# A minibinder against a bacterial ACT domain-containing protein

Target, an ACT domain-containing protein: MPTTTQLVITEQSKPGVLARVATVLGAAGVNIKAFSAAEGMSTAKIRKGTLRFVVADLECARVALKAAKIPFREEPALLLSLDNKPGALSEVAQHLKEAKINITSGYYTPSRQGGKAVVILTVSNTKKAMDILQEESLDVF

Starting binder: DSLLARIIEKAYSLARSALAAGKPRTATLKDYTFEARVDGNEADVVVTRNGEVVMRMLVYFDKGRLKISALIENEND

The two are predicted to dock like this:
């Protein structure tokens, strides 16, 4: 099944939240596979932002974050393996657009296997997106 | 603190330095090598250890906000 669960942490008011979360998860032996962060507004010394983490051991991560009193939520995401060719991501985006599925967030990096890239997408309808992408014979992770 | 947290912070700092300067930057931490490259409003940091990529980080501006995206490579955990 080419879905994964992201851990989502928002409304952080202190610098270094990314490093703190990584420290908490690392101390618990949780391997982080991927993450994304957006820098929030820096006006008035309060930073708001959203951190997303994909981890190998979700239950262990839940326990660790709860013990550290770090509020979090979970959301499903698509984990795609795409050809690292021009237009590959645009093709996926076009299929989702035609089905009226919004991409609400996503991040991308080339994998160690040449010619492929790993993309993590948050979409408005994960189940429908999964069905469509599998029907189009796109590689899903 | 944790080594991973230090690697993340160093990669992020290097990416910001590269973006500000508009040119490549390198750094080291223990046996990790950091290479930052810039393409427009984006910086790409590749972190290696013993010739193996352990993390790739992308730092970019989007609508005036700085965003971070990273994949931690764990071929054999």
């Amino acid at each position: 099944m080419p879905t994964t669960t992201q851990l989502v942490i928002t409304e952080q008011s202190k610098p270094g939240v990314l490093a703190r979360v990584a420290t908490v998860l690392g101390a618990a032996g949780v391997n982080i596979k991927a993450f994304s962060a957006a820098e929030g507004m820096s006006t008035a010394k309060i930073r708001k932002g959203t951190l997303r983490f994909v981890v190998a051991d979700l239950e262990c991560a839940r326990v660790a974050l709860k013990a550290a009193k770090i509020p979090f939520r979970e959301e499903p995401a698509l984990l795609l393996s795409l050809d690292n060719k021009p237009g590959a991501l645009s093709e996926v985006a076009q299929h989702l657009k035609e089905a009226k599925i919004n991409i609400t967030s996503g991040y991308y990096t080339p994998s160690r296997q040449g010619g492929k890239a790993v993309v993590i997408l948050t979409v408005s309808n994960t189940k429908k997106a999964m069905d469509i992408l599998q029907e189009e014979s796109l590689d899903v992770f | 603190d944790s080594l991973l947290a230090r690697i993340i912070e160093k990669a992020y700092s290097l990416a910001r330095s590269a973006l500000a300067a508009g040119k490549p930057r390198t750094a080291t931490l223990k046996d990790y090598t950091f290479e930052a490259r810039v393409d427009g409003n984006e910086a790409d940091v590749v972190v290696t250890r013993n010739g193996e990529v352990v993390m790739r980080m992308l730092v970019y501006f989007d609508k005036g906000r700085l965003k971070i995206s990273a994949l931690i490579e764990n071929e054999n955990d």

However plausible they look, all the structures and binding effects here were computed, not measured.

## The first helix and the edges of the interface

The first mutant was S2L+A5Y+E75D. Binder loop residue S2 had rested on target T23, helix residue A5 on target A19 and T23, and loop residue E75 on nothing consistently. Predicted effect on binding: none. Y5 kept only target A19, while L2 and D75 made no lasting contact, so the T23 contacts appeared dispensable here. The starting design remained the incumbent, the best so far.

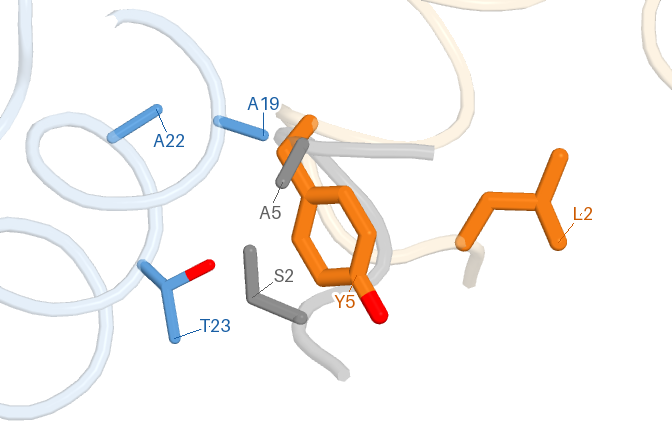
A5Y and S2L near target A19, A22 and T23, with old side chains gray, new ones orange and target residues blue. Dashes in these pictures mark polar contacts in a single prediction; the text goes by what most predictions agree on, which may be fewer bonds.

The binder was next altered by E52F+R56N+N74Q. In its strand 4, E52 had formed a salt bridge with target R112 and R56 had lain against target P110; loop residue N74 had no stable partner. The predicted grip stayed about as it was, and so did the incumbent. F52 lost the bridge, N56 grazed target T109 to R112, and Q74 grazed target N31. New hydrogen bonds from binder S69 and A70 to target T109 may have compensated, or the bridge may have been worth little.

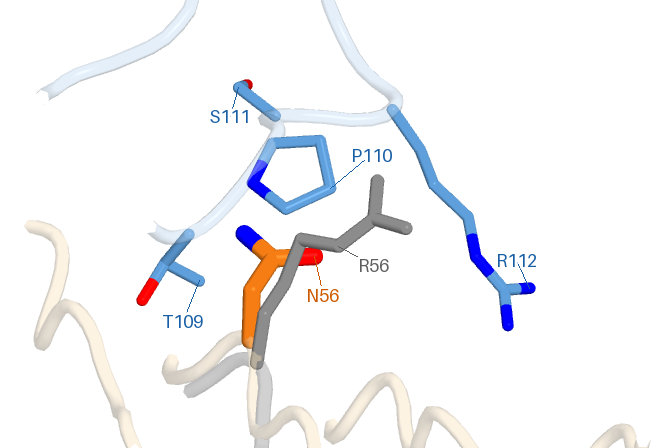
R56N beside target T109, P110, S111 and R112.

## Strand 5 and the target's sheet

In L4M+A70I+E75R, the binder changed at L4, a helix residue touching target I32, at the unengaged E75, and at A70 in strand 5, which both packed on target F35 and shared backbone hydrogen bonding with it. The mutant was predicted to bind far less strongly than the incumbent and was dropped. No reliable complex emerged. Crowding at position 70 was a plausible cause, but the three swaps could not be separated.

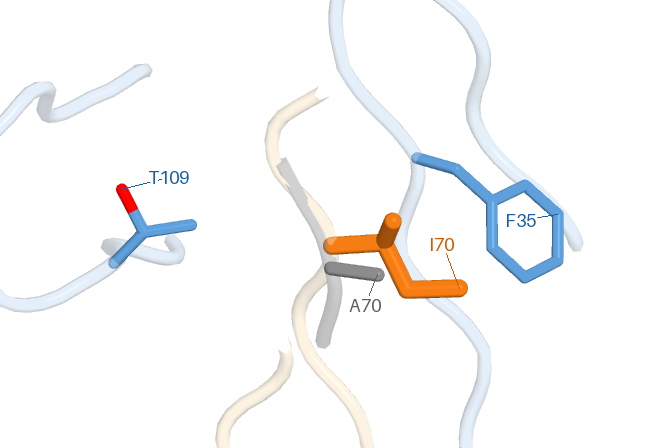
A70I with target F35 and T109.

I72N changed a strand 5 residue that had packed against target I32 and F35 while pairing its backbone with target K33. Predicted effect: unfavorable, so it was set aside. N72 kept the pairing, touched K33 and hydrogen-bonded to the backbone of I32, but lost the packing on I32 and F35. Despite further hydrogen bonds elsewhere, a polar amide was probably a poor substitute for hydrocarbon on this greasy patch.

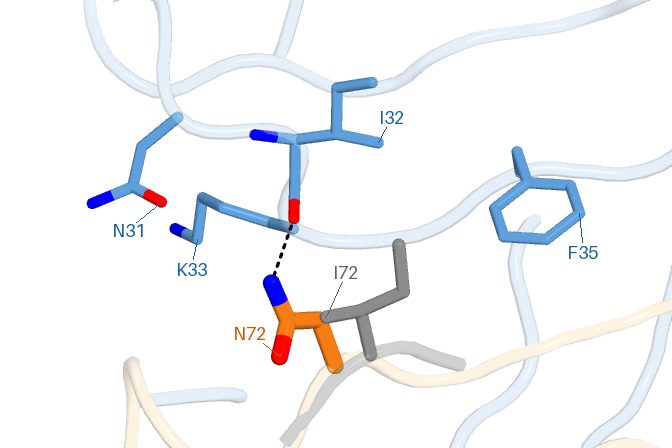
I72N among target N31, I32, K33 and F35.

The binder was then altered by A70F alone, at the alanine paired with target F35. Its predicted grip was greatly loosened, and the swap was discarded. No trustworthy docking arrangement was found. Paired backbones lie at a nearly fixed distance, so the ring probably had nowhere to go, a reading that would also fit the earlier isoleucine.

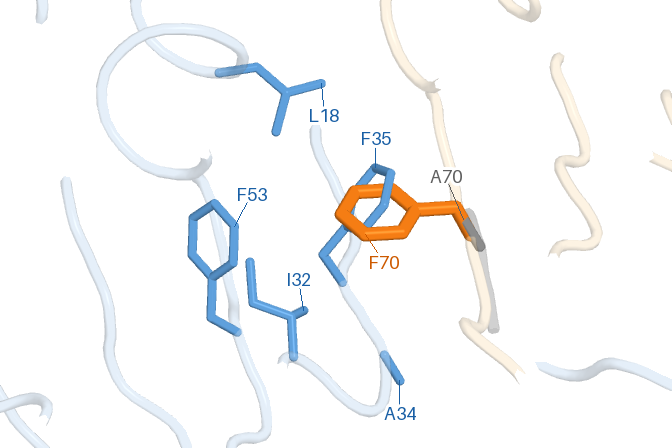
A70F, laid onto the earlier design's pose, with target L18, I32, A34, F35 and F53.

K67Q replaced a strand 5 lysine that had leaned on target A38. This mutant was predicted to bind more strongly and became the incumbent. Q67 still leaned on A38, and binder R65 picked up target G40. Those small changes hardly explained the gain, though shedding a positive charge near target R47 and K48 might have helped.

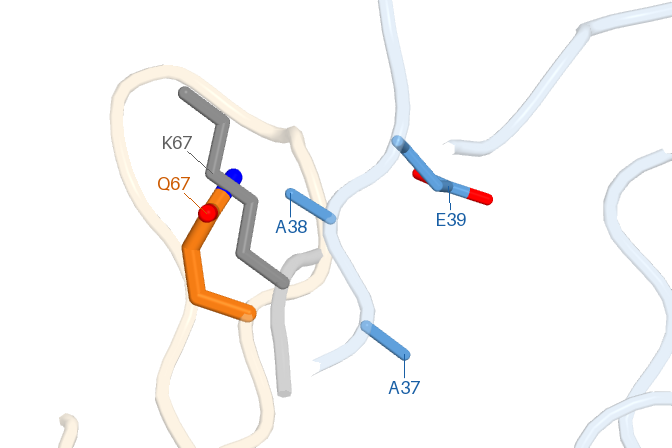
K67Q alongside target A37, A38 and E39.

V46T+Q67K+I68T followed. Binder V46, in strand 3, had no regular target contact; Q67 touched target A38; and I68 packed on target L18 and A37, pairing its backbone with the latter. Predicted effect: unfavorable, leaving the incumbent in place. T46 stayed unengaged and K67 still touched A38. T68 kept only the backbone pairing, and contacts from binder R65 and L66 to target E39 thinned. Restoring the lysine presumably gave back the previous gain, and a smaller, polar residue at 68 may have added to the cost.

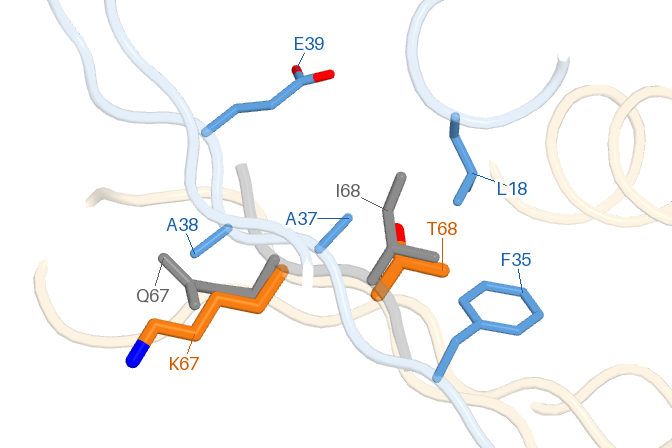
I68T and Q67K with target L18, F35, A37, A38 and E39.

## The tail, strand 4 and the target's P110 region

The binder was altered by E75N, in a tail that had no persistent hold on the target. Its modelled grip was essentially unchanged, and the swap was not kept. N75 was equally unengaged, which probably explained the indifference, although binder A5 slipped off target T23.

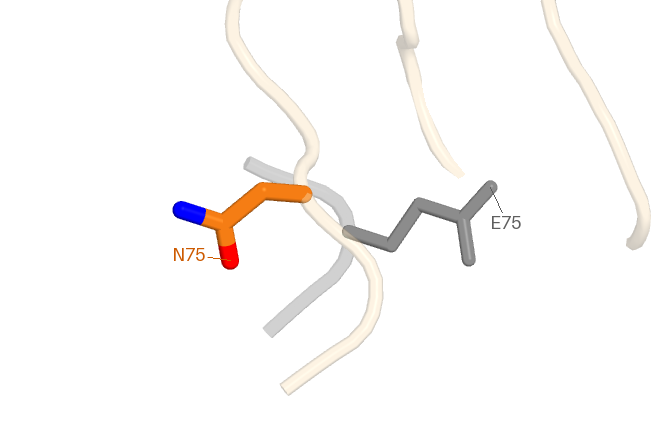
E75N, with the old binder laid onto the new pose and no target residue near enough to draw.

E9R+M55H+R56T changed helix residue E9, which had touched target A19, and strand 4 residues M55 and R56, which had touched target F35 and P110 respectively. The mutant was expected to bind far more weakly than the incumbent and was rejected. R9 only brushed A19, and T56 hydrogen-bonded to target T109. Neither H55 nor the unchanged binder M57 packed on F35 any longer. Uncovering that aromatic ring was a likely cost, though no swap was isolated.

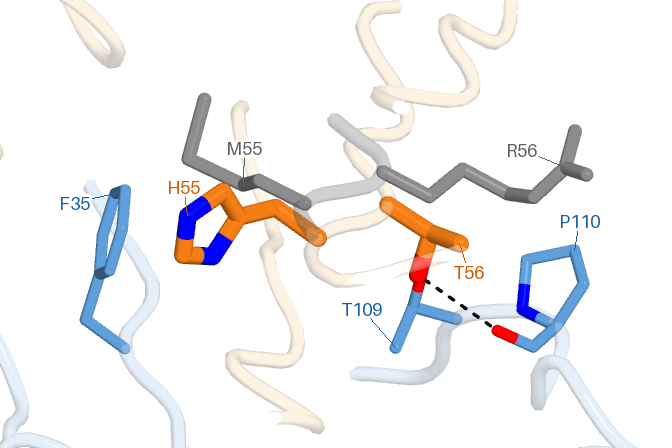
R56T and M55H near target F35, T109 and P110.

L71S shortened a strand 5 leucine that had lain on target T109, S111 and V118. Predicted effect: negligible, so the incumbent stood. S71 still reached T109 and V118, while binder R56 engaged target S111 and R112. A large hydrophobic side chain seemed unnecessary here, perhaps because the arginine could take up the slack.

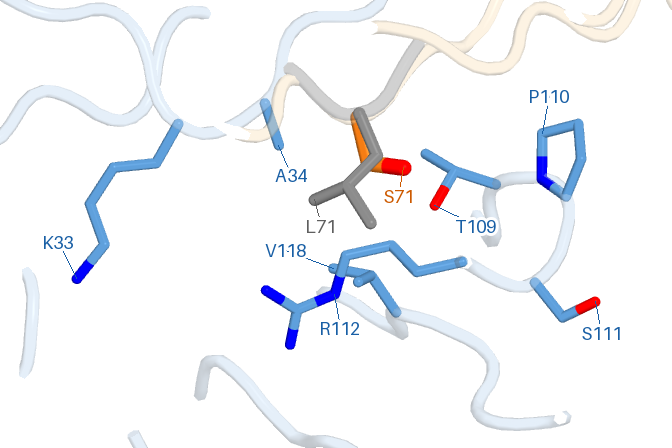
L71S amid target K33, A34, T109 to R112 and V118.

The same leucine, against target T109, S111 and V118, was then altered by L71I. The predicted grip held steady, and leucine was retained. Like serine, I71 kept T109 and V118 but lost S111. The site apparently accepted quite different sizes and shapes.

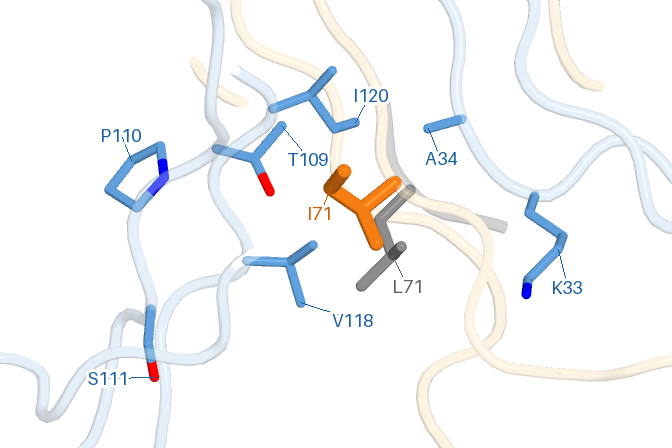
L71I with target K33, A34, T109, P110, S111, V118 and I120.

## The helix and the hydrophobic patch at target L18 and F35

A5R replaced the binder alanine facing target A19 and T23. The mutant was expected to bind less strongly than the incumbent and was not adopted. R5 kept only A19, and binder L4 lost target I32. Neither bulk nor the loss of T23 was a sufficient explanation, since the first mutant had tolerated both with tyrosine. Placing a flexible, charged side chain between the helices may have been the difficulty.

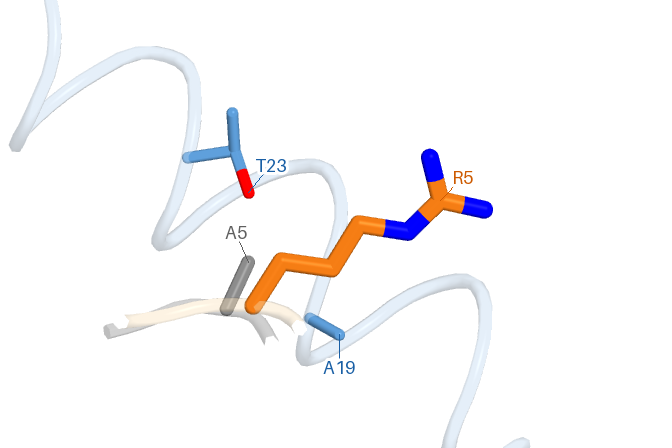
A5R opposite target A19 and T23.

R56F+I68W+I72Y put aromatic rings at three binder positions: R56 had touched target P110, I68 target L18 and A37, and I72 target I32 and F35. Predicted effect: strongly unfavorable, and the mutant was dropped. It yielded no dependable bound structure. Overfilling the space beside the paired strands was a reasonable guess, but no one ring could be blamed.

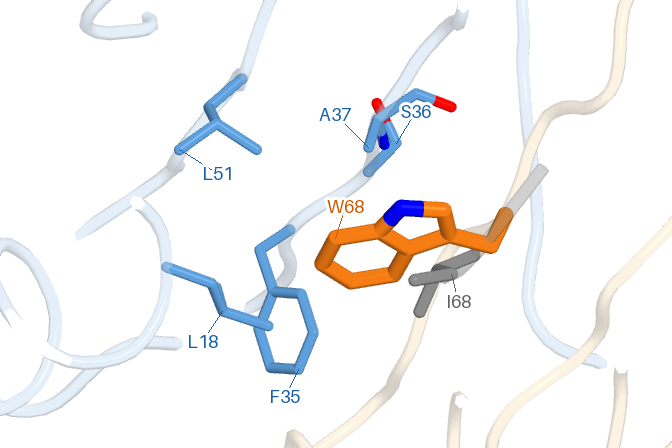
I68W with target L18, F35, S36, A37 and L51.

The binder was altered by E9I+E52W+I68L. E9 had rested on target A19, E52 now only skimmed target R112, and I68 sat on target L18 and A37. The computed grip remained much the same, so the incumbent stayed. I9 kept A19, W52 found no lasting partner, and L68 traded L18 for target F35 while keeping A37. A similarly sized hydrocarbon at 68 seemed to serve equally well.

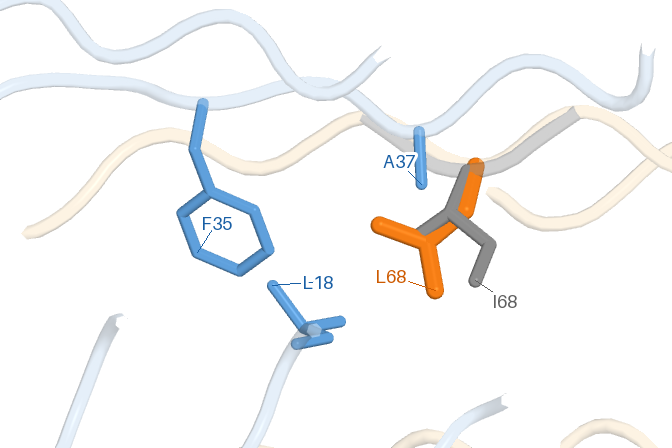
I68L against target L18, F35 and A37.

A5G+I8S+I68T trimmed binder A5, which had met target A19 and T23; helix residue I8, which had met target L18 and F35; and I68, which had met target L18 and A37. The mutant was predicted to bind far less strongly and was discarded. G5 just grazed target A19 and A22, S8 touched target M41 instead, and T68 kept only its backbone pairing. Together the swaps probably stripped the hydrophobic cover from target L18, and glycine may also have destabilized the helix.

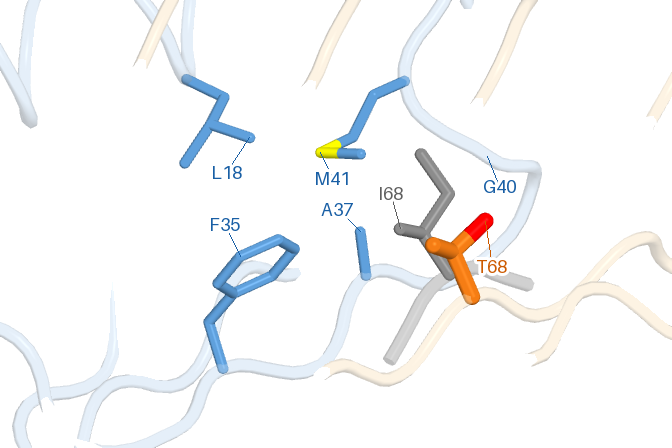
I68T with target L18, F35, A37, G40 and M41.

## The two ends of strand 5

I72V+E75N+D77N changed the binder isoleucine on target I32 and F35, along with two acidic tail residues that lacked regular partners. Predicted effect: favorable, and this mutant became the incumbent. V72 preserved that packing and the backbone pairing with target K33, and now packed on K33 too; N75 and N77 remained free. Valine suits strands and may have fitted more neatly. E75N alone had been neutral, but a contribution from D77N or the combined loss of charge could not be excluded.

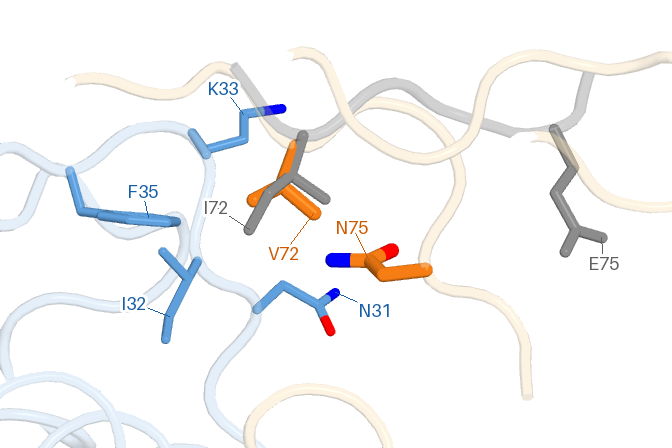
I72V and E75N, with target N31, I32, K33 and F35.

The binder was then altered by A5Y+R56L+L66R. A5 had touched target A19 and T23, R56 had grazed target P110, and strand 5 residue L66 had packed on and hydrogen-bonded to target E39. Its predicted grip was loosened, and the incumbent stayed. Y5 met target L18 and A19, and L56 met target S111 and R112. R66 kept the backbone pairing and packing with E39, but lost a hydrogen bond and formed no salt bridge. Binder M55 also left target F35, which may have mattered, though the responsible swap was unclear.

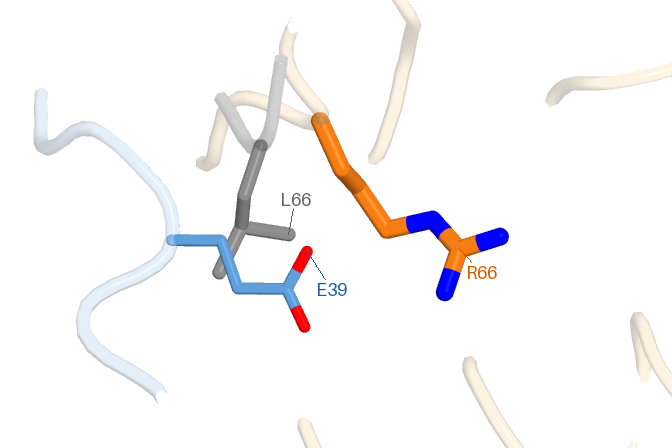
L66R next to target E39.

Y12K+N50K+I68V changed helix residue Y12, which had lain on target P15; loop residue N50, which had no consistent partner; and I68, on target L18 and A37. The mutant was predicted to bind more strongly than the incumbent and replaced it. K12 formed a salt bridge with target E39, K50 stayed unengaged, and V68 kept L18 and the backbone pairing with A37. Binder F61 gained target M41, although binder E9 came near the like-charged E39. The salt bridge was an attractive explanation, but was never tested alone.

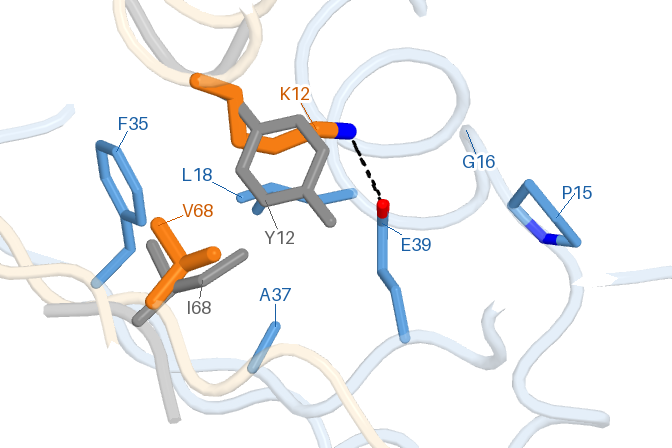
I68V and Y12K with target P15, G16, L18, F35, A37 and E39.

## What the target wants from a binder

That mutant was the best overall, predicted to bind far better than the starting design through a confidently modelled interface. It carried Y12K+N50K+K67Q+I68V+I72V+E75N+D77N.

Final binder: DSLLARIIEKAKSLARSALAAGKPRTATLKDYTFEARVDGNEADVVVTRKGEVVMRMLVYFDKGRLQVSALVENNNN

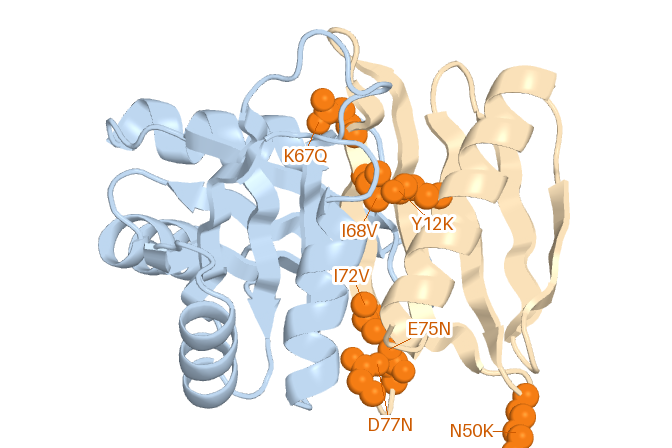
The whole final complex, with the target pale blue, the binder pale orange and side chains that differ from the start as orange spheres.

The predictions favored a binder strand that extended the target's sheet, with binder positions 66, 68, 70 and 72 pairing with target E39, A37, F35 and K33. The preferred side chains were compact and nonpolar: alanine at 70, valine or a similar aliphatic residue at 68, and valine or isoleucine at 72. Binder L4, I8, M55 and M57 completed the hydrophobic cover over target L18, I32 and F35, with the small A5 facing the target's helix.

At the margin, the predictions favored glutamine over lysine at binder position 67 and, less certainly, lysine at 12 opposite target E39. Binder positions 52, 71 and 75 appeared tolerant.

The clearest things to avoid, each tested alone, were a bulky ring at binder position 70, a polar amide at 72 and arginine at 5. Combined swaps also argued against threonine at 68, aromatic rings at 68 and 72, and weakening the packing from 8 and 55. In these models, extra hydrogen bonds did not make up for lost hydrophobic fit around target F35.